# Antibody Fv designs against a Legionella pyrophosphokinase

The target was 2-amino-4-hydroxy-6-hydroxymethyldihydropteridine pyrophosphokinase from Legionella.

Target sequence: MILCYLGLGSNLDSPERQLRTAIDALRKLPHSRLIEVASFYRNEAWGKKTQPKFTNTVASLRTRLTPQQLLKHCLEIEQKQKRVRKTRWGARTLDIDILLYGSMKINSTKLTIPHPRMHERDFVLKPLQELLKST

Starting Fv, numbered sequentially along each chain: VH: EVQLLESGGGLVQPGGSLRLSCAASGFTFSDYSMSWVRQAPGKGLEWVSTISQNGESPYDAESVKGRFTISRDNSKNTLYLQMNSLRAEDTAVYYCAKQEDVDPDFPWLSILDPWGQGTLVTVSS VL: QSALTQPRSVSGSPGQSVTISCTGTRSDILESIQVSWYQQHPGKAPKVIIYDDSKRPSGVPDRFSGSKSGNTASLTISGLQAEDEADYYCSASIFLFQLFGGGTKVTVL

All structures and effects described here came from computational prediction and scoring of the interface, not from measurement.

## CDR-L1 and the surrounding loops

The first candidate, VL p.Glu31Ile, scored far below the starting design, which remained the reference. VL Glu31 had formed a salt bridge with target Arg62 and a backbone-to-backbone hydrogen bond with target Ser103. With isoleucine, the Fv could not be placed reliably on the target. Losing the charge pair was a likely cause, although a β-branched side chain may also have strained the loop.

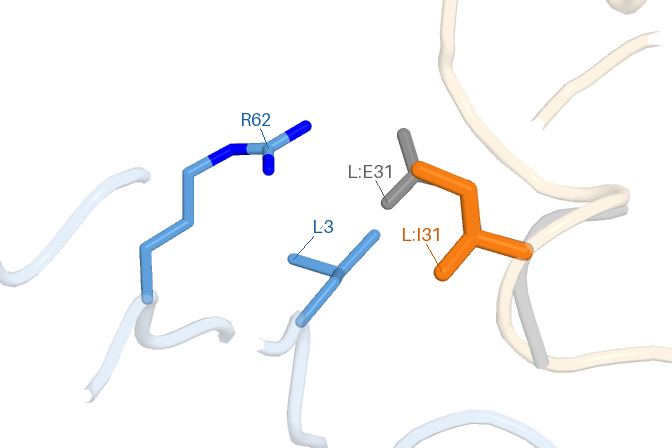
VL p.Glu31Ile with target Leu3 and Arg62; close-ups show the old side chain in gray, the new one in orange and target residues in blue. The close-ups each come from a single predicted structure, whose polar contacts are dashed; some don't hold up in repeat predictions, and the text doesn't count them.

Combining VH p.Ser33Ala and p.Phe106Tyr with VL p.Ile29Val and p.Phe97Leu was expected to hurt. VH Phe106 had rested against target Lys105, Ile106 and Pro114, whereas tyrosine kept only Lys105. The smaller VL Val29 and Leu97 still reached target Leu132 and Gln129, respectively, and VH residue 33 made no stable contact in either form. VH Tyr59 lost target Gln129 and hydrogen-bonded to the backbone of target Asp122 instead. Thinner hydrophobic packing may have mattered, but no single replacement could be blamed.

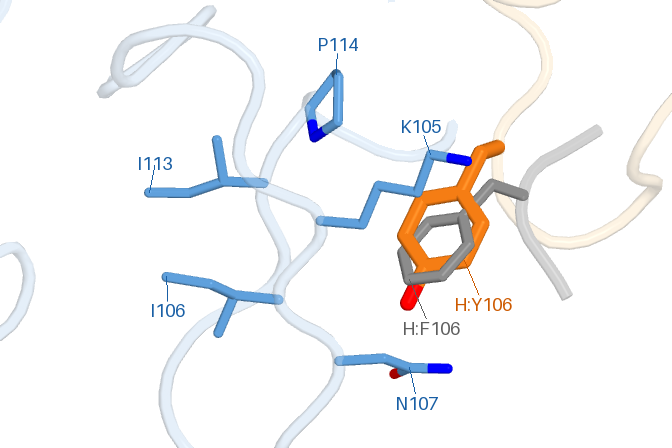
VH p.Phe106Tyr with target Lys105, Ile106, Asn107, Ile113 and Pro114.

The pair VH p.Phe106Ile and VL p.Arg26Thr was predicted to be strongly deleterious, and gave no dependable model of the complex. It removed both the ring beside target Lys105, Ile106 and Pro114 and the long arginine that had lain along target Ser134 and Thr135. Either shorter, branched side chain might have failed to reach its partners.

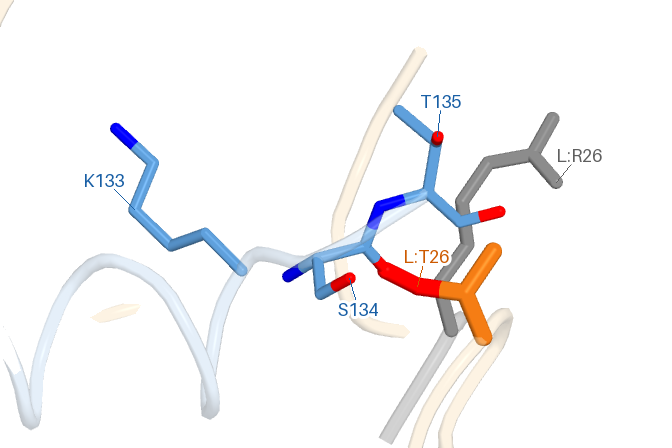
VL p.Arg26Thr with target Lys133, Ser134 and Thr135.

VL p.Gln34Leu was predicted to be neutral and was not kept. Glutamine and leucine both only grazed target Ser103 and Lys105, which probably explained the indifference to polarity. Small gains elsewhere, including contact between VH Leu109 and target Lys105, brought no clear benefit.

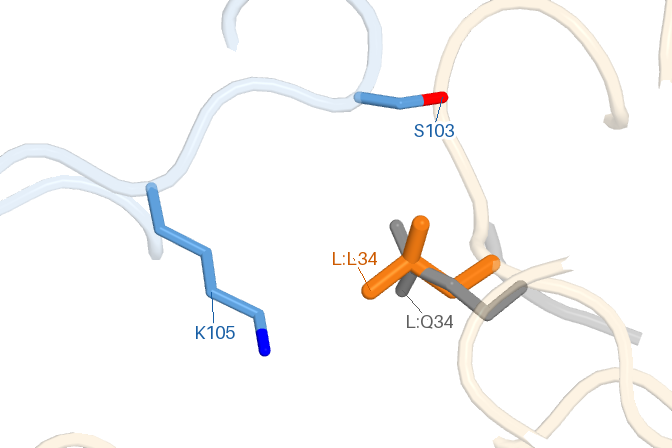
VL p.Gln34Leu with target Ser103 and Lys105.

A candidate carrying VL p.Ile33Val and p.Phe95His scored below the reference. Valine weakened the contact that VL Ile33 had made with target Leu100. In CDR-L3, the phenylalanine had met target Met118 and His119, while the smaller, more polar histidine kept only His119. VH Tyr59 again lost target Gln129. Both replacements reduced nonpolar contact, and this candidate could not separate their effects.

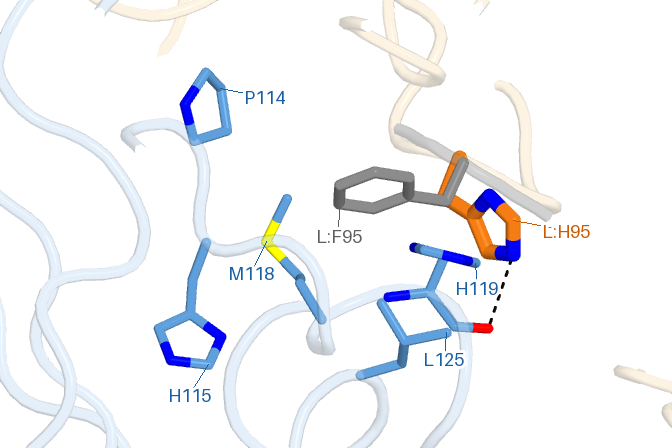
VL p.Phe95His with target Pro114, His115, Met118, His119 and Leu125.

## The VH loops and their VL neighbours

Together, VH p.Asp101Pro and p.Leu109Ile and VL p.Ser32Ala and p.Ile33Val were predicted to be advantageous, and this candidate became the reference. In CDR-H3, Ile109 settled against target Lys105 and Pro114, where leucine had only brushed Lys105, and VH Trp108 gained a hydrogen bond to the Pro114 backbone. VH Pro101, like the aspartate, had no lasting target contact, though it may have stiffened the loop. VL residue 32 shifted from target Leu100 to Tyr5, a ring suited to alanine's methyl group, while VL Val33 had little hold on target Leu100 or Ser103. The gain belonged to the set as a whole.

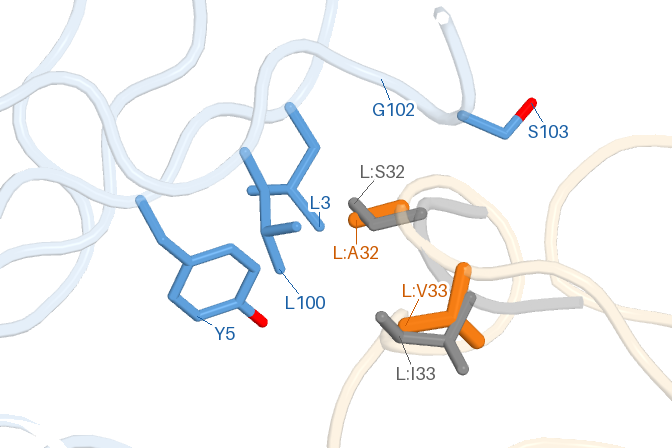
VL p.Ser32Ala and p.Ile33Val with target Leu3, Tyr5, Leu100, Gly102 and Ser103.

The VL replacements p.Glu31Ser, p.Leu96Val, p.Phe97Asn and p.Leu99Glu were jointly expected to hurt severely, and the binding mode became uncertain. In the reference, VL Glu31 paired with target Arg62, VL Leu96 touched target Leu125, and VL Phe97 covered target Leu125, Leu128, Gln129 and Leu132. VL Leu99 sat at the fringe of target Leu132. Removing a salt bridge while putting smaller or polar groups against a leucine-rich helix plausibly weakened both regions.

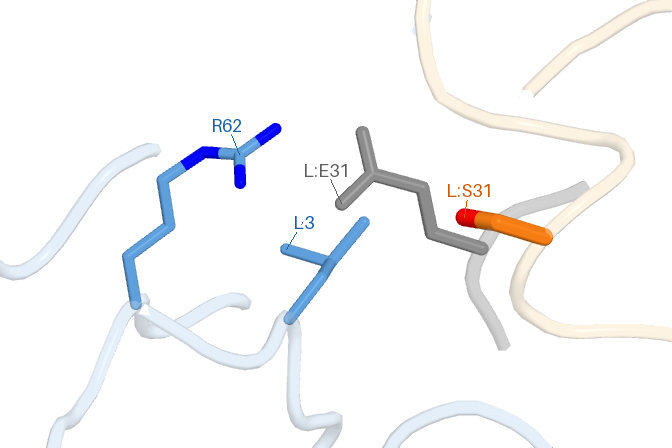
VL p.Glu31Ser with target Leu3 and Arg62.

VH p.Glu56Arg with p.Gln99Arg scored above the reference, and both were carried forward. Neither position, in CDR-H2 and CDR-H3 respectively, held a steady target contact before or after. Elsewhere, VH Tyr59 gained contact with target Asp122, and VL Phe95 with target Leu99 and His115. The arginines may have acted through loop shape or overall charge, but direct contacts did not explain the result.

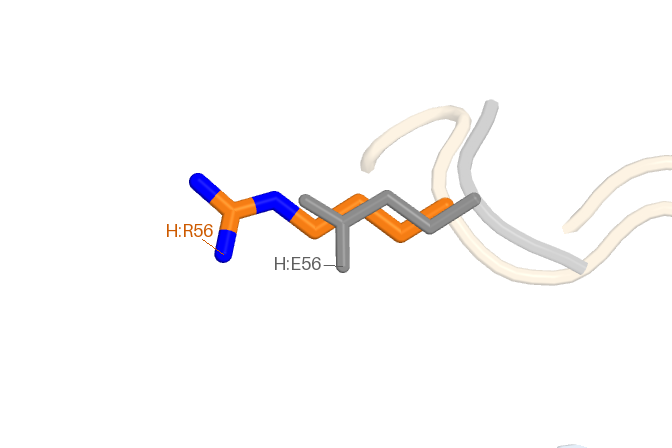
VH p.Glu56Arg, with no target residue close enough to be drawn.

VL p.Ile94Val was predicted to be beneficial and became part of the reference. This CDR-L3 position touched target Leu132 with either side chain. The larger change was at VH Trp108, which left target Thr112, met target His119 and hydrogen-bonded to the backbone of target His115 and Pro116. VL Ser27 lost its hydrogen bond to the target Leu132 backbone. Trimming one methyl group may have let the Fv seat differently while preserving the hydrophobic contact.

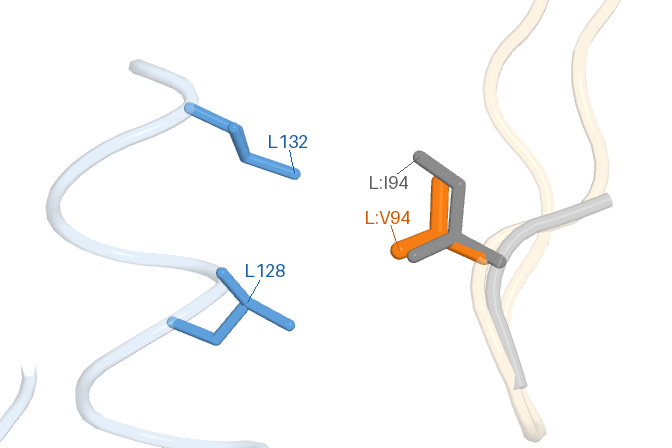
VL p.Ile94Val with target Leu128 and Leu132.

## Around target Lys105 and Gln129

On its own, VL p.Asp52Asn was predicted to be damaging. The CDR-L2 aspartate had formed a salt bridge with target Lys105, while asparagine, similar in shape but uncharged, made no persistent contact. VH Trp108 also lost its recently gained contacts with target His115, Pro116 and His119. The charge pair therefore seemed to help position the neighbouring CDR-H3 as well.

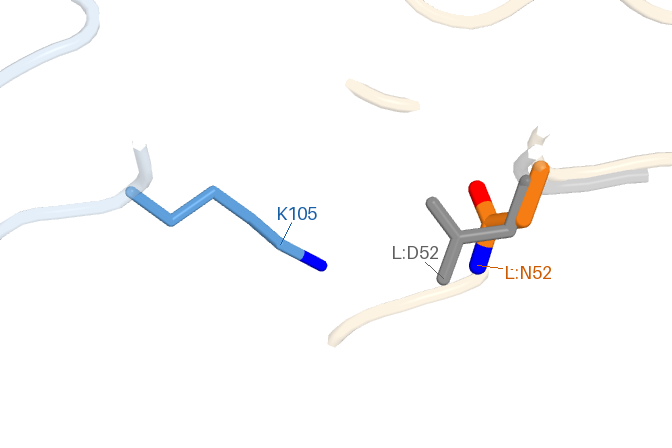
VL p.Asp52Asn with target Lys105.

The candidate with VH p.Tyr59Phe and VL p.Ser27Tyr scored far below the reference. VH Tyr59 had lain across target Asp122, Leu125 and Gln129, hydrogen-bonding to Gln129 and the backbone of target Lys126. Phenylalanine stayed against that helix but, lacking the hydroxyl, made neither bond. VL Tyr27 lost the serine's faint contacts with target Tyr5, Leu131 and Leu132, and VH Trp108 traded its bonds to target His115 and Pro116 for one to Pro114. The missing hydroxyl and the added bulk in CDR-L1 were both possible causes.

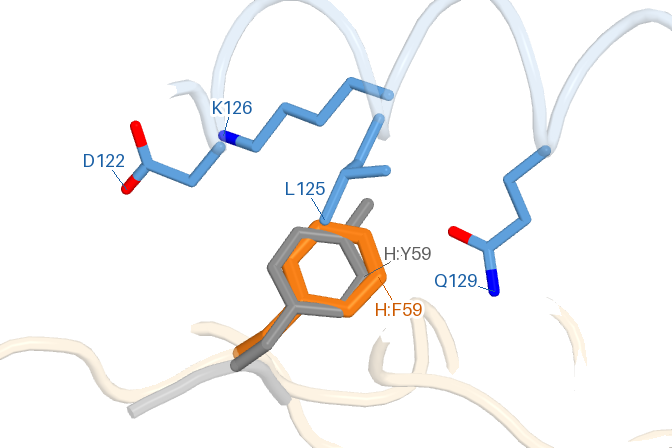
VH p.Tyr59Phe with target Asp122, Leu125, Lys126 and Gln129.

## CDR-L3 and the adjoining contacts

Introducing VL p.Phe95Asp and p.Phe97Ser was predicted to be highly deleterious, leaving no credible docked arrangement. VL Phe95 had been nestled among target Leu99, Leu100, Pro114, Met118, Leu125 and Leu128, with VL Phe97 covering the adjacent helix. Small polar residues could hardly fill that space, and burying an aspartate among nonpolar groups would be costly.

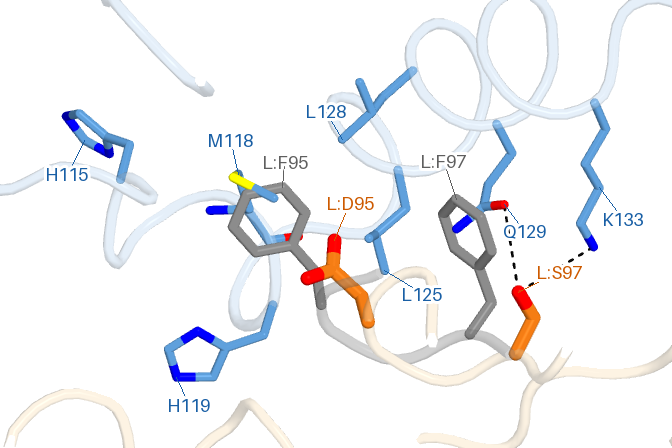
VL p.Phe95Asp and p.Phe97Ser with target His115, Met118, His119, Leu125, Leu128, Gln129 and Lys133.

VL p.Phe95His paired with p.Leu99Ile was expected to hurt. Histidine touched target Met118 and His119 and hydrogen-bonded to the target Pro116 backbone, but gave up the phenylalanine's contacts with the target leucines. VH Trp108 lost its bonds to target His115 and Pro116, and VH Ser57 its bond to target His119. VL Ile99 reached target Ser134. The new polar contact apparently did not repay these losses.

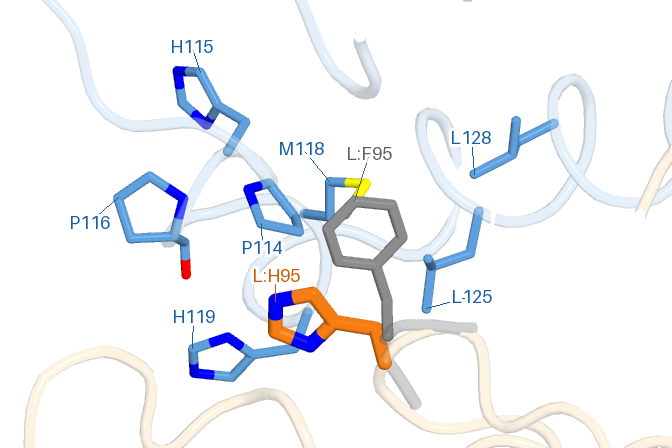
VL p.Phe95His with target Pro114, His115, Pro116, Met118, His119, Leu125 and Leu128.

Alone, VL p.Leu99Ile was predicted to be tolerated, scoring about level with the reference, and was not adopted. It exchanged a glancing contact with target Leu132 for one with Ser134. VL Ser27 regained its bond to the target Leu132 backbone, while VL Ile29 lost target Tyr5. This even result pointed to VL p.Phe95His as the main liability in the preceding pair.

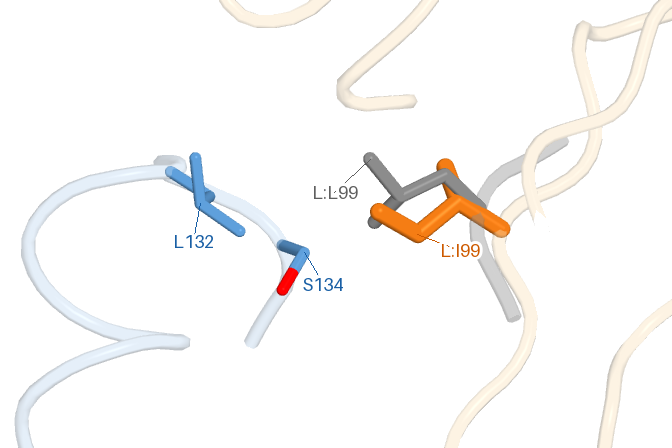
VL p.Leu99Ile with target Leu132 and Ser134.

With VL p.Ser27Phe and p.Phe95Ser, the candidate scored far below the reference and had no well-defined position on the target. Serine would have left the hydrophobic pocket around VL Phe95 largely empty. A ring at VL position 27, where serine had only skimmed target Tyr5, Leu131 and Leu132, may have added to the problem.

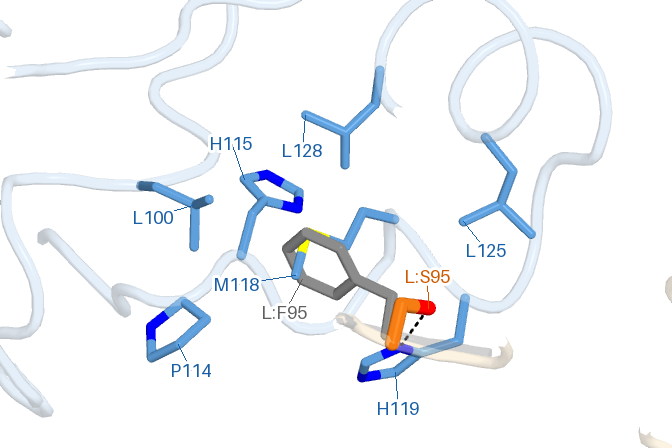
VL p.Phe95Ser with target Leu100, Pro114, His115, Met118, His119, Leu125 and Leu128.

The combination of VH p.Tyr59Arg and p.Phe106Thr with VL p.Asp28Met and p.Glu31Asp was predicted to be severely damaging, and no trustworthy complex emerged. It removed the tyrosine from the target helix and the phenylalanine from target Lys105, Ile106 and Asn107. It also altered both acidic partners of target Arg62: VL Met28 had no charge, and VL Asp31 had a shorter reach. Their individual costs remained unknown.

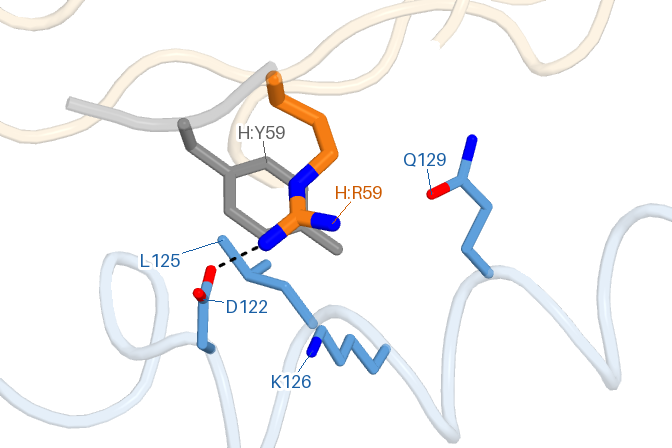
VH p.Tyr59Arg with target Asp122, Leu125, Lys126 and Gln129.

## The whole interface

The best design carried VH p.Glu56Arg, p.Gln99Arg, p.Asp101Pro and p.Leu109Ile, with VL p.Ser32Ala, p.Ile33Val and p.Ile94Val. It scored far above the starting design, and its interface was modelled with confidence.

Its sequence was: VH: EVQLLESGGGLVQPGGSLRLSCAASGFTFSDYSMSWVRQAPGKGLEWVSTISQNGRSPYDAESVKGRFTISRDNSKNTLYLQMNSLRAEDTAVYYCAKREPVDPDFPWISILDPWGQGTLVTVSS VL: QSALTQPRSVSGSPGQSVTISCTGTRSDILEAVQVSWYQQHPGKAPKVIIYDDSKRPSGVPDRFSGSKSGNTASLTISGLQAEDEADYYCSASVFLFQLFGGGTKVTVL

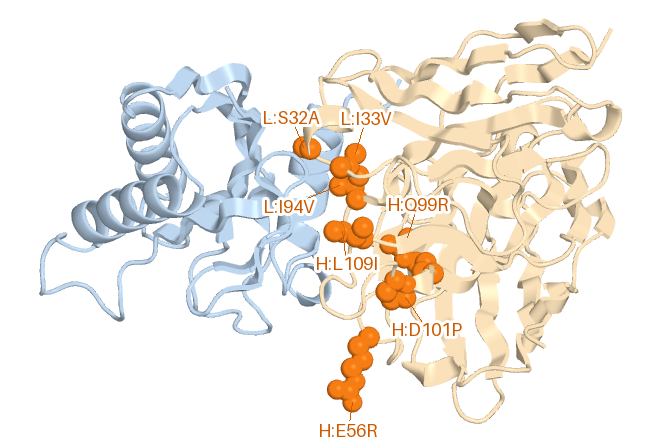
The whole final complex, with the target in pale blue, the binder in pale orange and side chains that differ from the start as orange spheres.

The predictions favored large nonpolar side chains on the target surface formed by Leu99, Leu100, Met118, Leu125, Leu128 and Leu132. VL Phe95 and Phe97 supplied them, supported by VL Leu96 and Ile29, while the smaller valine was preferred at VL position 94. Around this core, they favored acidic residues: VL Asp28 and Glu31 for target Arg62, and VL Asp52 for target Lys105. Single replacements supported the importance of VL Glu31 and Asp52.

The best models also kept VH Tyr59 hydrogen-bonded to target Lys126 and Gln129, VH Trp108 bonded to the backbone of target His115 and Pro116, and VH Phe106 and Ile109 against target Lys105. VL positions 34 and 99 each tolerated the nonpolar alternative tried alone.

The predictions argued against removing the acidic charges or putting small or polar residues at VL position 95. On evidence from combined replacements only, they also disfavored shrinking VL Phe97, replacing VH Tyr59 or Phe106, and adding an aromatic ring at VL position 27.